# Side-chain changes in a minibinder against a Bdellovibrio protein

The binder covers a helical stretch near the C-terminus of its target, together with neighbouring loops, a surface that mixes charged, polar and nonpolar side chains. The target is a type I restriction enzyme R protein N-terminal domain-containing protein from Bdellovibrio, and the binder is a 66-residue design with an N-terminal loop and two helices.

Target sequence: MKVVSLILGLLLSVSTASADWAQDFSELKDIPRSYEDSGAICEEVARLEMQRTYPAPQYKVEVGIAYGDGTRTIGELDVVIFDNNLNKVLKIAEVKCWKDVRAGLQKAQEQRARFLKYNRSGKPLFFRSTSTKQTFEKEQFAFVKEFFSIAQKGSAAQGFEVELEYTLKEMHQHRADMLRCQSQGQCAKP

Starting design: DDDDDFDDLNEEEWEEYERLFKRHFGRFEREVDALADGGQPLTPAVVSRLFDEMKSDFLRAARRIR

Co-folded model of the target and the binder:
Amino acid sequence: MKVVSLILGLLLSVSTASADWAQDFSELKDIPRSYEDSGAICEEVARLEMQRTYPAPQYKVEVGIAYGDGTRTIGELDVVIFDNNLNKVLKIAEVKCWKDVRAGLQKAQEQRARFLKYNRSGKPLFFRSTSTKQTFEKEQFAFVKEFFSIAQKGSAAQGFEVELEYTLKEMHQHRADMLRCQSQGQCAKP
Amino acid sequence: DDDDDFDDLNEEEWEEYERLFKRHFGRFEREVDALADGGQPLTPAVVSRLFDEMKSDFLRAARRIR
């Protein structure tokens, strides 16, 4: 009745970080994202890991929301976690998978401070997905509970709140995998 | 398999590493387009081989950043 399940479980236990990547790869292959920017793989991995922490259908994780004053883009929010029951943004994160981890954290903190300054200024803000072009209302961003930072495995020692499952070296290998797959016509292109 | 040789690059060197990659990847893309236009079979295996050749050439060039 259930012996086959034990054998399958044993095979999965032999699977290491590469087994995790096989699942993540299968989820990313149909997302039409450009991986020319070296940080793109890190952002898309962050989407997957955050969506697991904040599961659908209550939560929706978006990657890449630009904000601006109506005439220019001021900045971009890397990860935005919506509470669909409230139709509001719950949390925002900056993703920085830099070789210089300390400099990456400083940059994430600067981007956080800039957004908060603008969001609190009373000036009009306009929000738009960089991938889907969907717009969002400023009021959805009025009650952000947390703005945190995300980086590669090992980054918490330098003060990042969230570590992803992969090292920087693994992220570069994963980016190459996505670029190869897209070039072969086996993965969605932007 | 010499990606480990670049673990110690500083940020400025990392920017040059990225510029080199974009240059070599762009050449690879144009090569794939040219083969498609020339009527050669362009299978996933052929594209993967060309990708590996590009990666090897890129890494050879990138070693001169140091």

All structures and binding outcomes are computational estimates, and none has been measured. Each mutant is made from, and compared with, the current lead, which at first is the starting design.

## F21Q+P44Y

F21Q+P44Y has far lower predicted affinity, and its binding mode cannot be reliably modelled. In the current lead, F21 of helix 1 rests against target R175 and L179, while P44 of helix 2 contacts target Q184 through packing and a backbone hydrogen bond. Disturbing either site could be responsible.

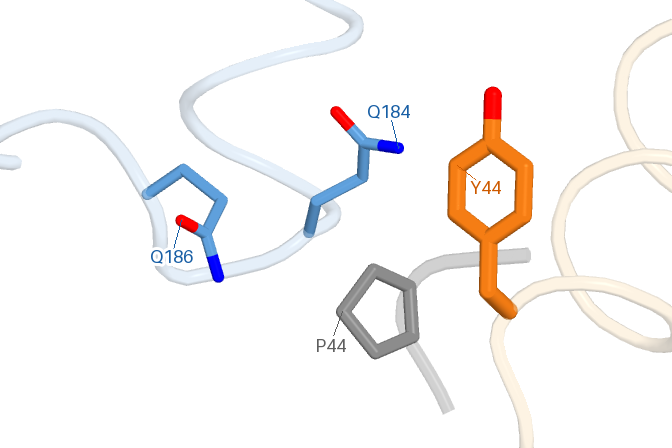
P44Y is overlaid on the earlier pose near target Q184 and Q186, with the old side chain gray, the new one orange and target residues blue. Dashes in these pictures mark polar contacts in a single prediction; the description keeps to bonds found in a majority of the models.

## W14L+F28V+P44S

With W14L+F28V+P44S, predicted affinity is much lower and no dependable complex emerges. Binder W14, F28 and P44 originally meet target H172, S183 and Q184, respectively. Shrinking all three probably removes packing along the target helix.

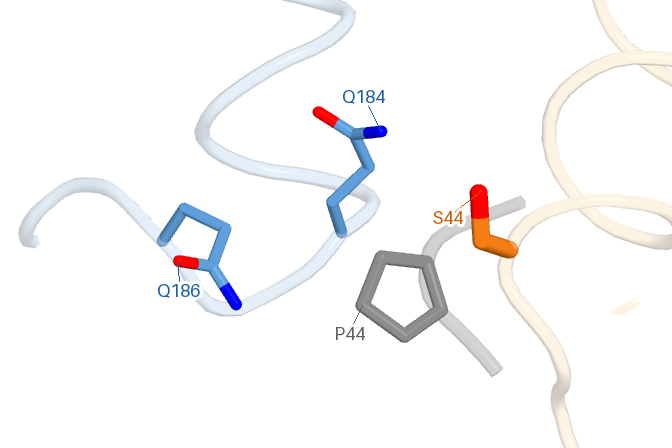
P44S is superimposed on the earlier pose beside target Q184 and Q186.

## D4N+D7N+D8P

The loop changes D4N+D7N+D8P lower predicted affinity sharply, leaving the binder's placement uncertain. Beforehand, binder D4 forms a salt bridge with target K169, D7 makes a backbone hydrogen bond to target K99, and D8 grazes that lysine. Lost negative charge or a backbone constrained by proline may explain the drop.

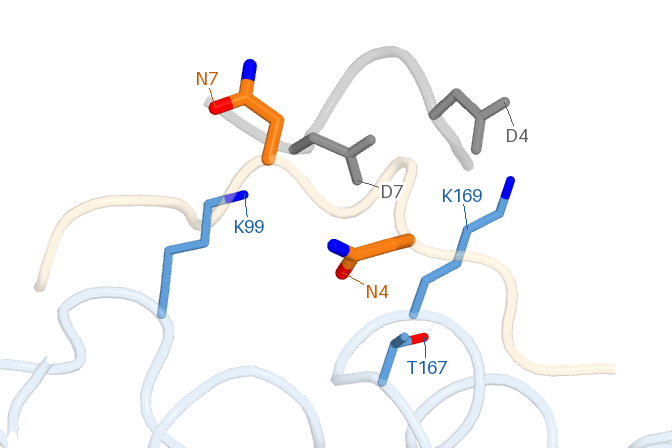
D7N and D4N appear on the earlier pose with target K99, T167 and K169.

## P44L

P44L alone gives much lower predicted affinity, with no trustworthy bound model. In this background, proline may help shape the start of helix 2 for its backbone hydrogen bond to target Q184.

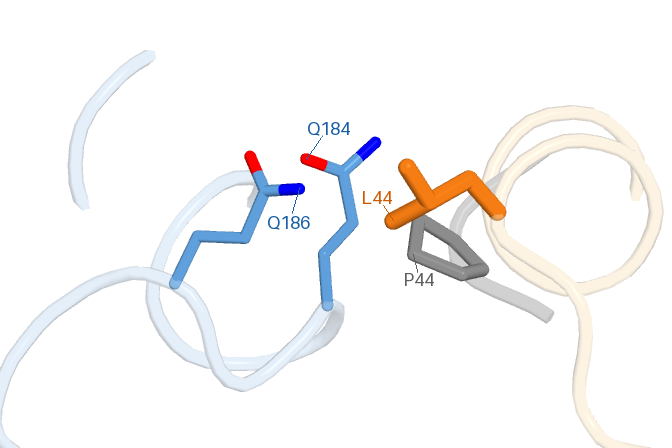
P44L is shown with target Q184 and Q186.

## D8I+S48R

Predicted affinity is far lower for D8I+S48R, whose docking is unresolved. The changes remove an acid near target K99 and replace a serine that hydrogen-bonds to target R180. Setting one arginine beside another plausibly causes crowding and repulsion, though the two changes cannot be separated.

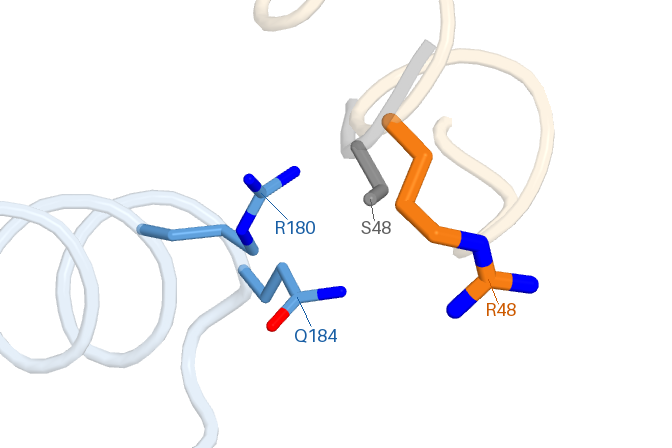
S48R is laid onto the earlier pose near target R180 and Q184.

## D8G+F21D+P44I

D8G+F21D+P44I lowers predicted affinity greatly and yields no reliable arrangement. Aspartate is a poor substitute for a ring lying against target L179, but the changes near target K99 and Q184 may also contribute.

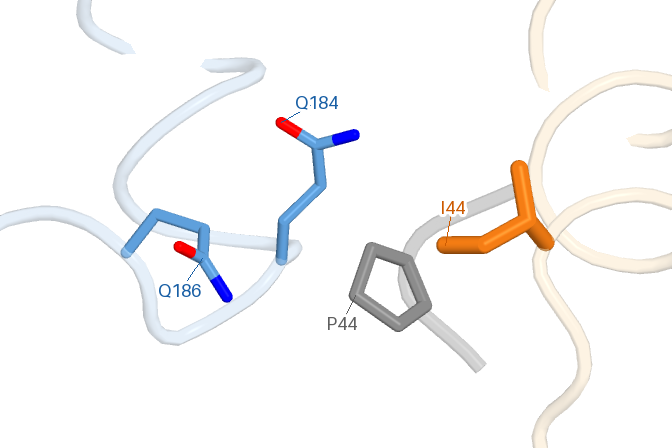
P44I is overlaid on the earlier pose with target Q184 and Q186.

## F21Q+S48L

For F21Q+S48L, predicted affinity is much lower and the new contacts are uncertain. Glutamine offers target L179 less nonpolar surface, and leucine lacks the hydroxyl that serine offers target R180. Either loss could matter.

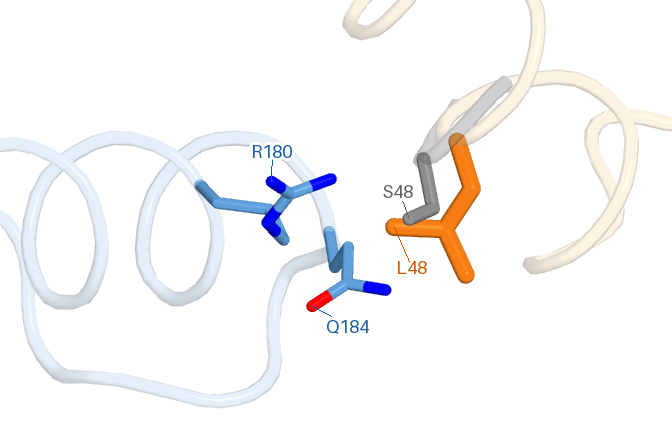
S48L appears on the earlier pose beside target R180 and Q184.

## F51L

The single change F51L lowers predicted affinity steeply, and the binder finds no well-defined position. F51, in binder helix 2, normally nestles among target A176, L179 and R180. Because leucine is also hydrophobic, the ring's size and shape seem to be what counts.

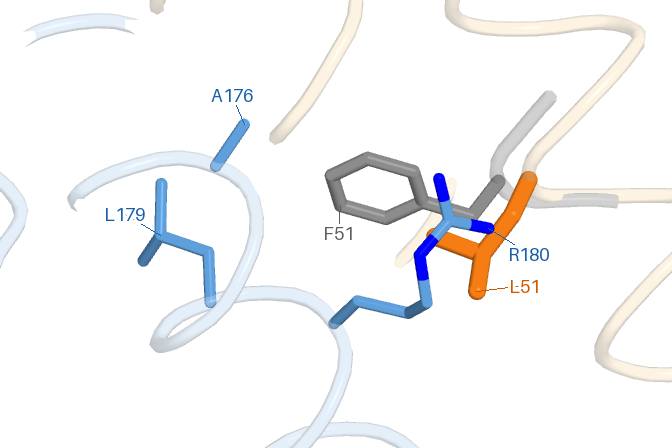
F51L is superimposed on the earlier pose with target A176, L179 and R180.

## K55Y

K55Y has higher predicted affinity and becomes the current lead. The lysine in helix 2 makes no lasting target contact, whereas tyrosine lies against target A176, whose small side chain presumably leaves room for a ring. Elsewhere, binder W14 gains contact with target L168 and binder E18 with target S38, while binder S48 loses its hydrogen bonds to target R180.

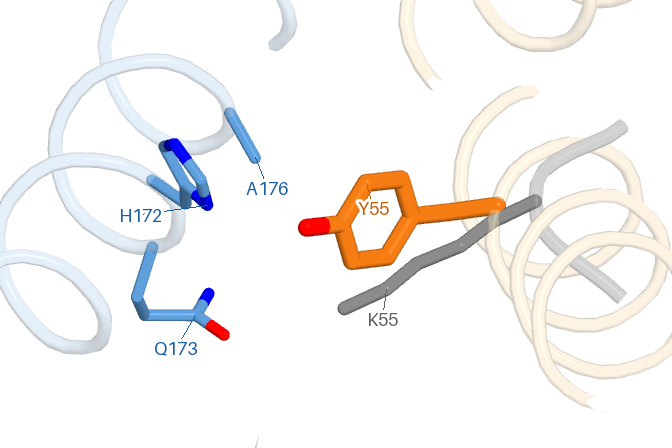
K55Y is shown with target H172, Q173 and A176.

## W14Y+F51S+Y55F

Predicted affinity is far lower with W14Y+F51S+Y55F, and no credible complex is obtained. The changes alter the rings facing target K99, L168 and H172 (binder position 14) and target A176 (position 55), and remove the ring at 51. Given the F51L result, F51S is the likeliest cause, although it is not isolated.

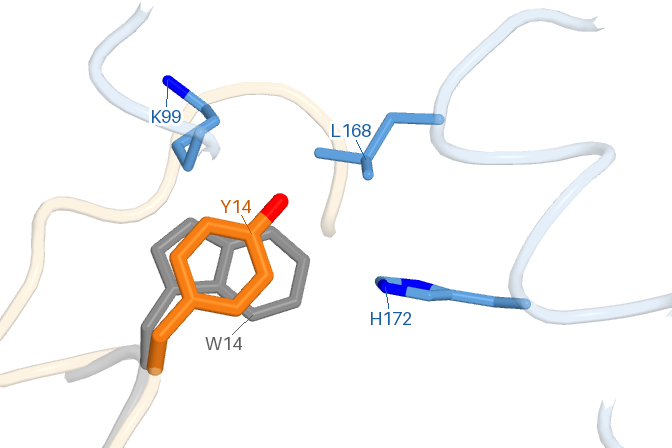
W14Y is laid onto the earlier pose near target K99, L168 and H172.

## Y55R

Y55R gives much lower predicted affinity. Arginine only brushes target A176, and the contacts of binder W14 with target L168 and binder E18 with target S38 disappear, although binder D4 gains a salt bridge to target K169. Like the original lysine, a flexible cation appears to cover this patch less well than tyrosine.

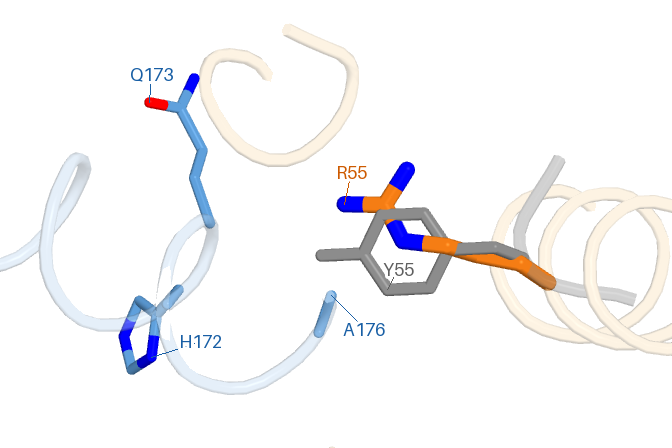
Y55R is drawn beside target H172, Q173 and A176.

## D33E

D33E leaves predicted affinity essentially unchanged and is not adopted. Neither acid at this helix 1 position holds a contact with the target, consistent with the neutral result.

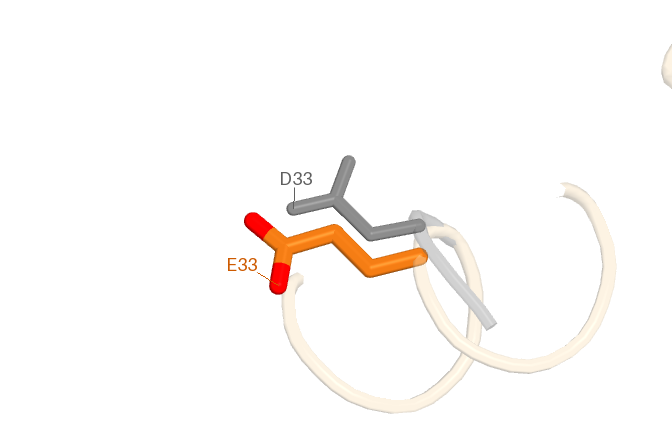
D33E is shown with no target residue close enough to draw.

## N10T+W14Y+D33E

With N10T+W14Y+D33E, predicted affinity is far higher, and all three changes join K55Y in the current lead. Binder Y14 retains the tryptophan's packing against target K99, L168 and H172 and adds a hydrogen bond to H172. Binder F6 gains a backbone hydrogen bond to target K99 and packing against L168 and K169, and binder E29 no longer sits close to the like-charged target E36.

Positions 10 and 33 make no persistent target contact before or after, and D33E alone is neutral. Tyrosine's combination of ring and hydroxyl is therefore an attractive explanation, but N10T could act by reshaping the loop.

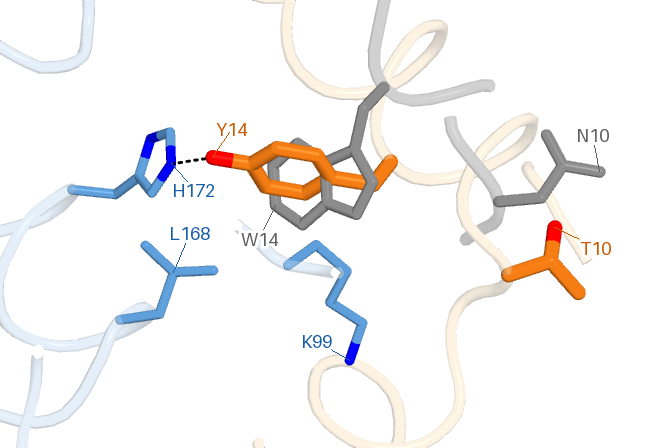
W14Y and N10T appear with target K99, L168 and H172.

## F6I+F21E+F25H

F6I+F21E+F25H lowers predicted affinity greatly. Binder I6 keeps the packing against target L168, K169 and H172 but loses the backbone bond to K99, and binder H25 still touches target L179. Binder E21 trades packing on target R175 and L179 for a salt bridge to R175, which binder E18 loses.

Binder P44 also loses its backbone bond to target Q184. New hydrogen bonds from binder L9, E18 and S48 to target K99, S38 and Q184, respectively, apparently cannot make up for these losses and the missing phenyl rings.

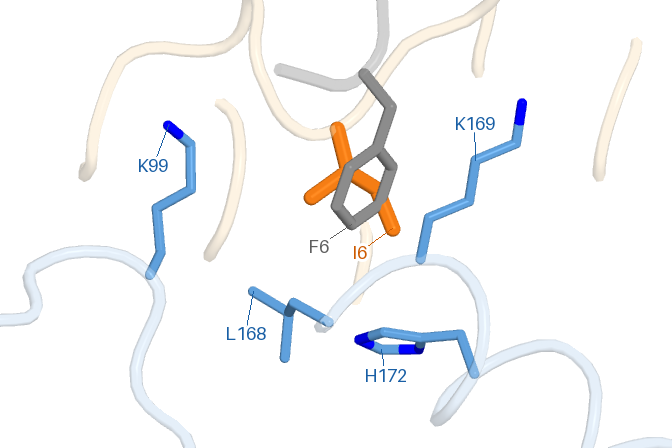
F6I is shown among target K99, L168, K169 and H172.

## D3F+P44I

Predicted affinity is higher for D3F+P44I, which becomes the current lead. Binder position 3 exchanges packing and a salt bridge with target K169 for a backbone hydrogen bond, while binder D2 takes over the salt bridge. Binder I44 gives up the backbone bond to target Q184 but lies against both Q184 and Q186. Binder L9 also gains a backbone bond to target K99, and binder E18 settles against target H172.

Either change could drive the gain. Since P44L alone and the earlier mutant containing P44I fare badly, tolerance at 44 may depend on side-chain shape or on the rest of the interface.

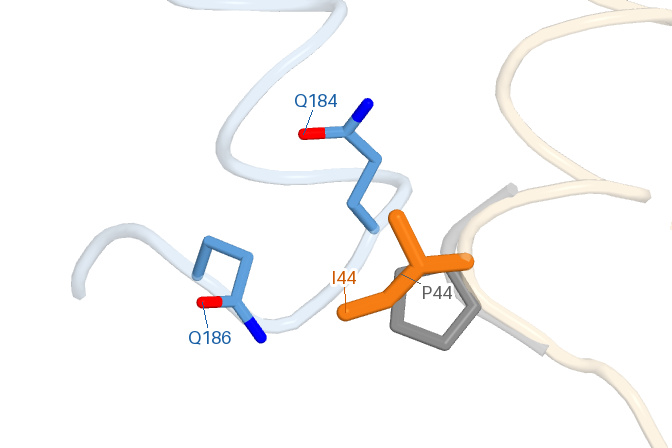
P44I is drawn with target Q184 and Q186.

## F21G

F21G has far lower predicted affinity, with no reliable placement on the target. Glycine removes the ring covering target R175 and L179 and may also loosen helix 1. This isolated change suggests that losing F21 contributes to the earlier declines with glutamine, aspartate and glutamate.

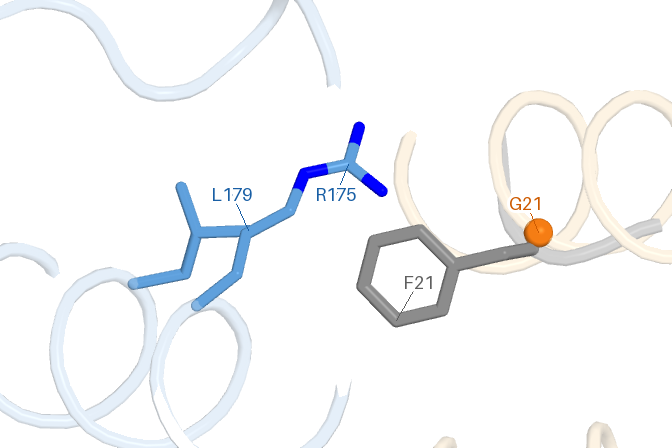
F21G is overlaid on the earlier pose beside target R175 and L179.

## K22D

K22D leaves predicted affinity about the same, so the current lead stands. The helix 1 lysine only skims target E36 and R175, whereas aspartate forms a salt bridge with R175. Binder E18 loses its own bridge to R175 and its hydrogen bond to target H172, bonding to target S38 instead, and binder F21 reaches target A176. The gains and losses plausibly cancel.

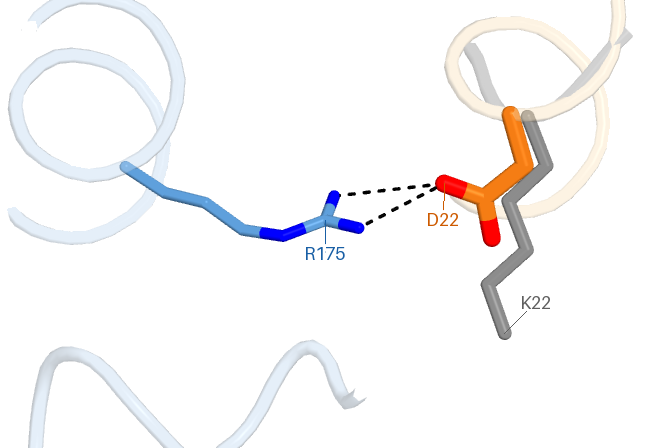
K22D is shown near target R175, with the old binder laid onto the new pose.

## The final design and what the target favors

The best design carries D3F+N10T+W14Y+D33E+P44I+K55Y. Its interface is confidently modelled, and its predicted affinity is far higher than that of the starting design.

Final sequence: DDFDDFDDLTEEEYEEYERLFKRHFGRFEREVEALADGGQPLTIAVVSRLFDEMYSDFLRAARRIR

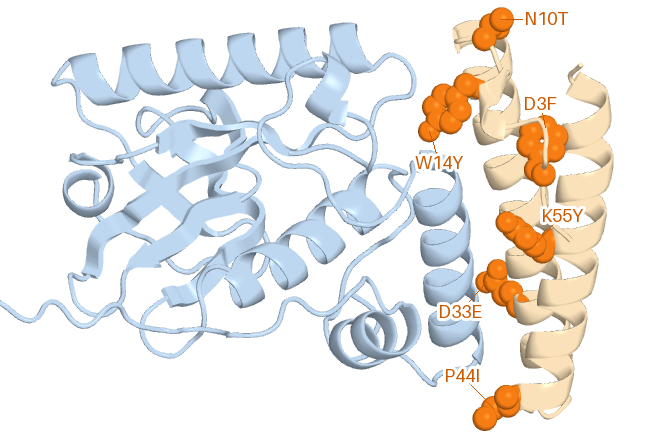
The final complex shows the target in pale blue and the binder in pale orange, with side chains that differ from the start as orange spheres.

The predictions favor aromatic cover over target A176 and L179. Single changes support phenylalanine at binder positions 21 and 51 and tyrosine at 55, with F25 lying alongside. Binder F6 and Y14 cover target L168 and H172, where tyrosine also hydrogen-bonds, while nonpolar F28, I44 and V47 meet the patch formed by target S183, Q184 and Q186. These latter choices rest on combined changes or modelled contacts alone.

Around this core, the favored design places acids at binder 2, 18 and 52 opposite target K169, R175 and R180, and its loop makes backbone hydrogen bonds to target K99. Another acid near R175 appears merely to displace the first. The predictions argue against small or polar residues at binder 21, smaller side chains at 51, positive charge at 55, and stripping several acids from the loop while adding a proline.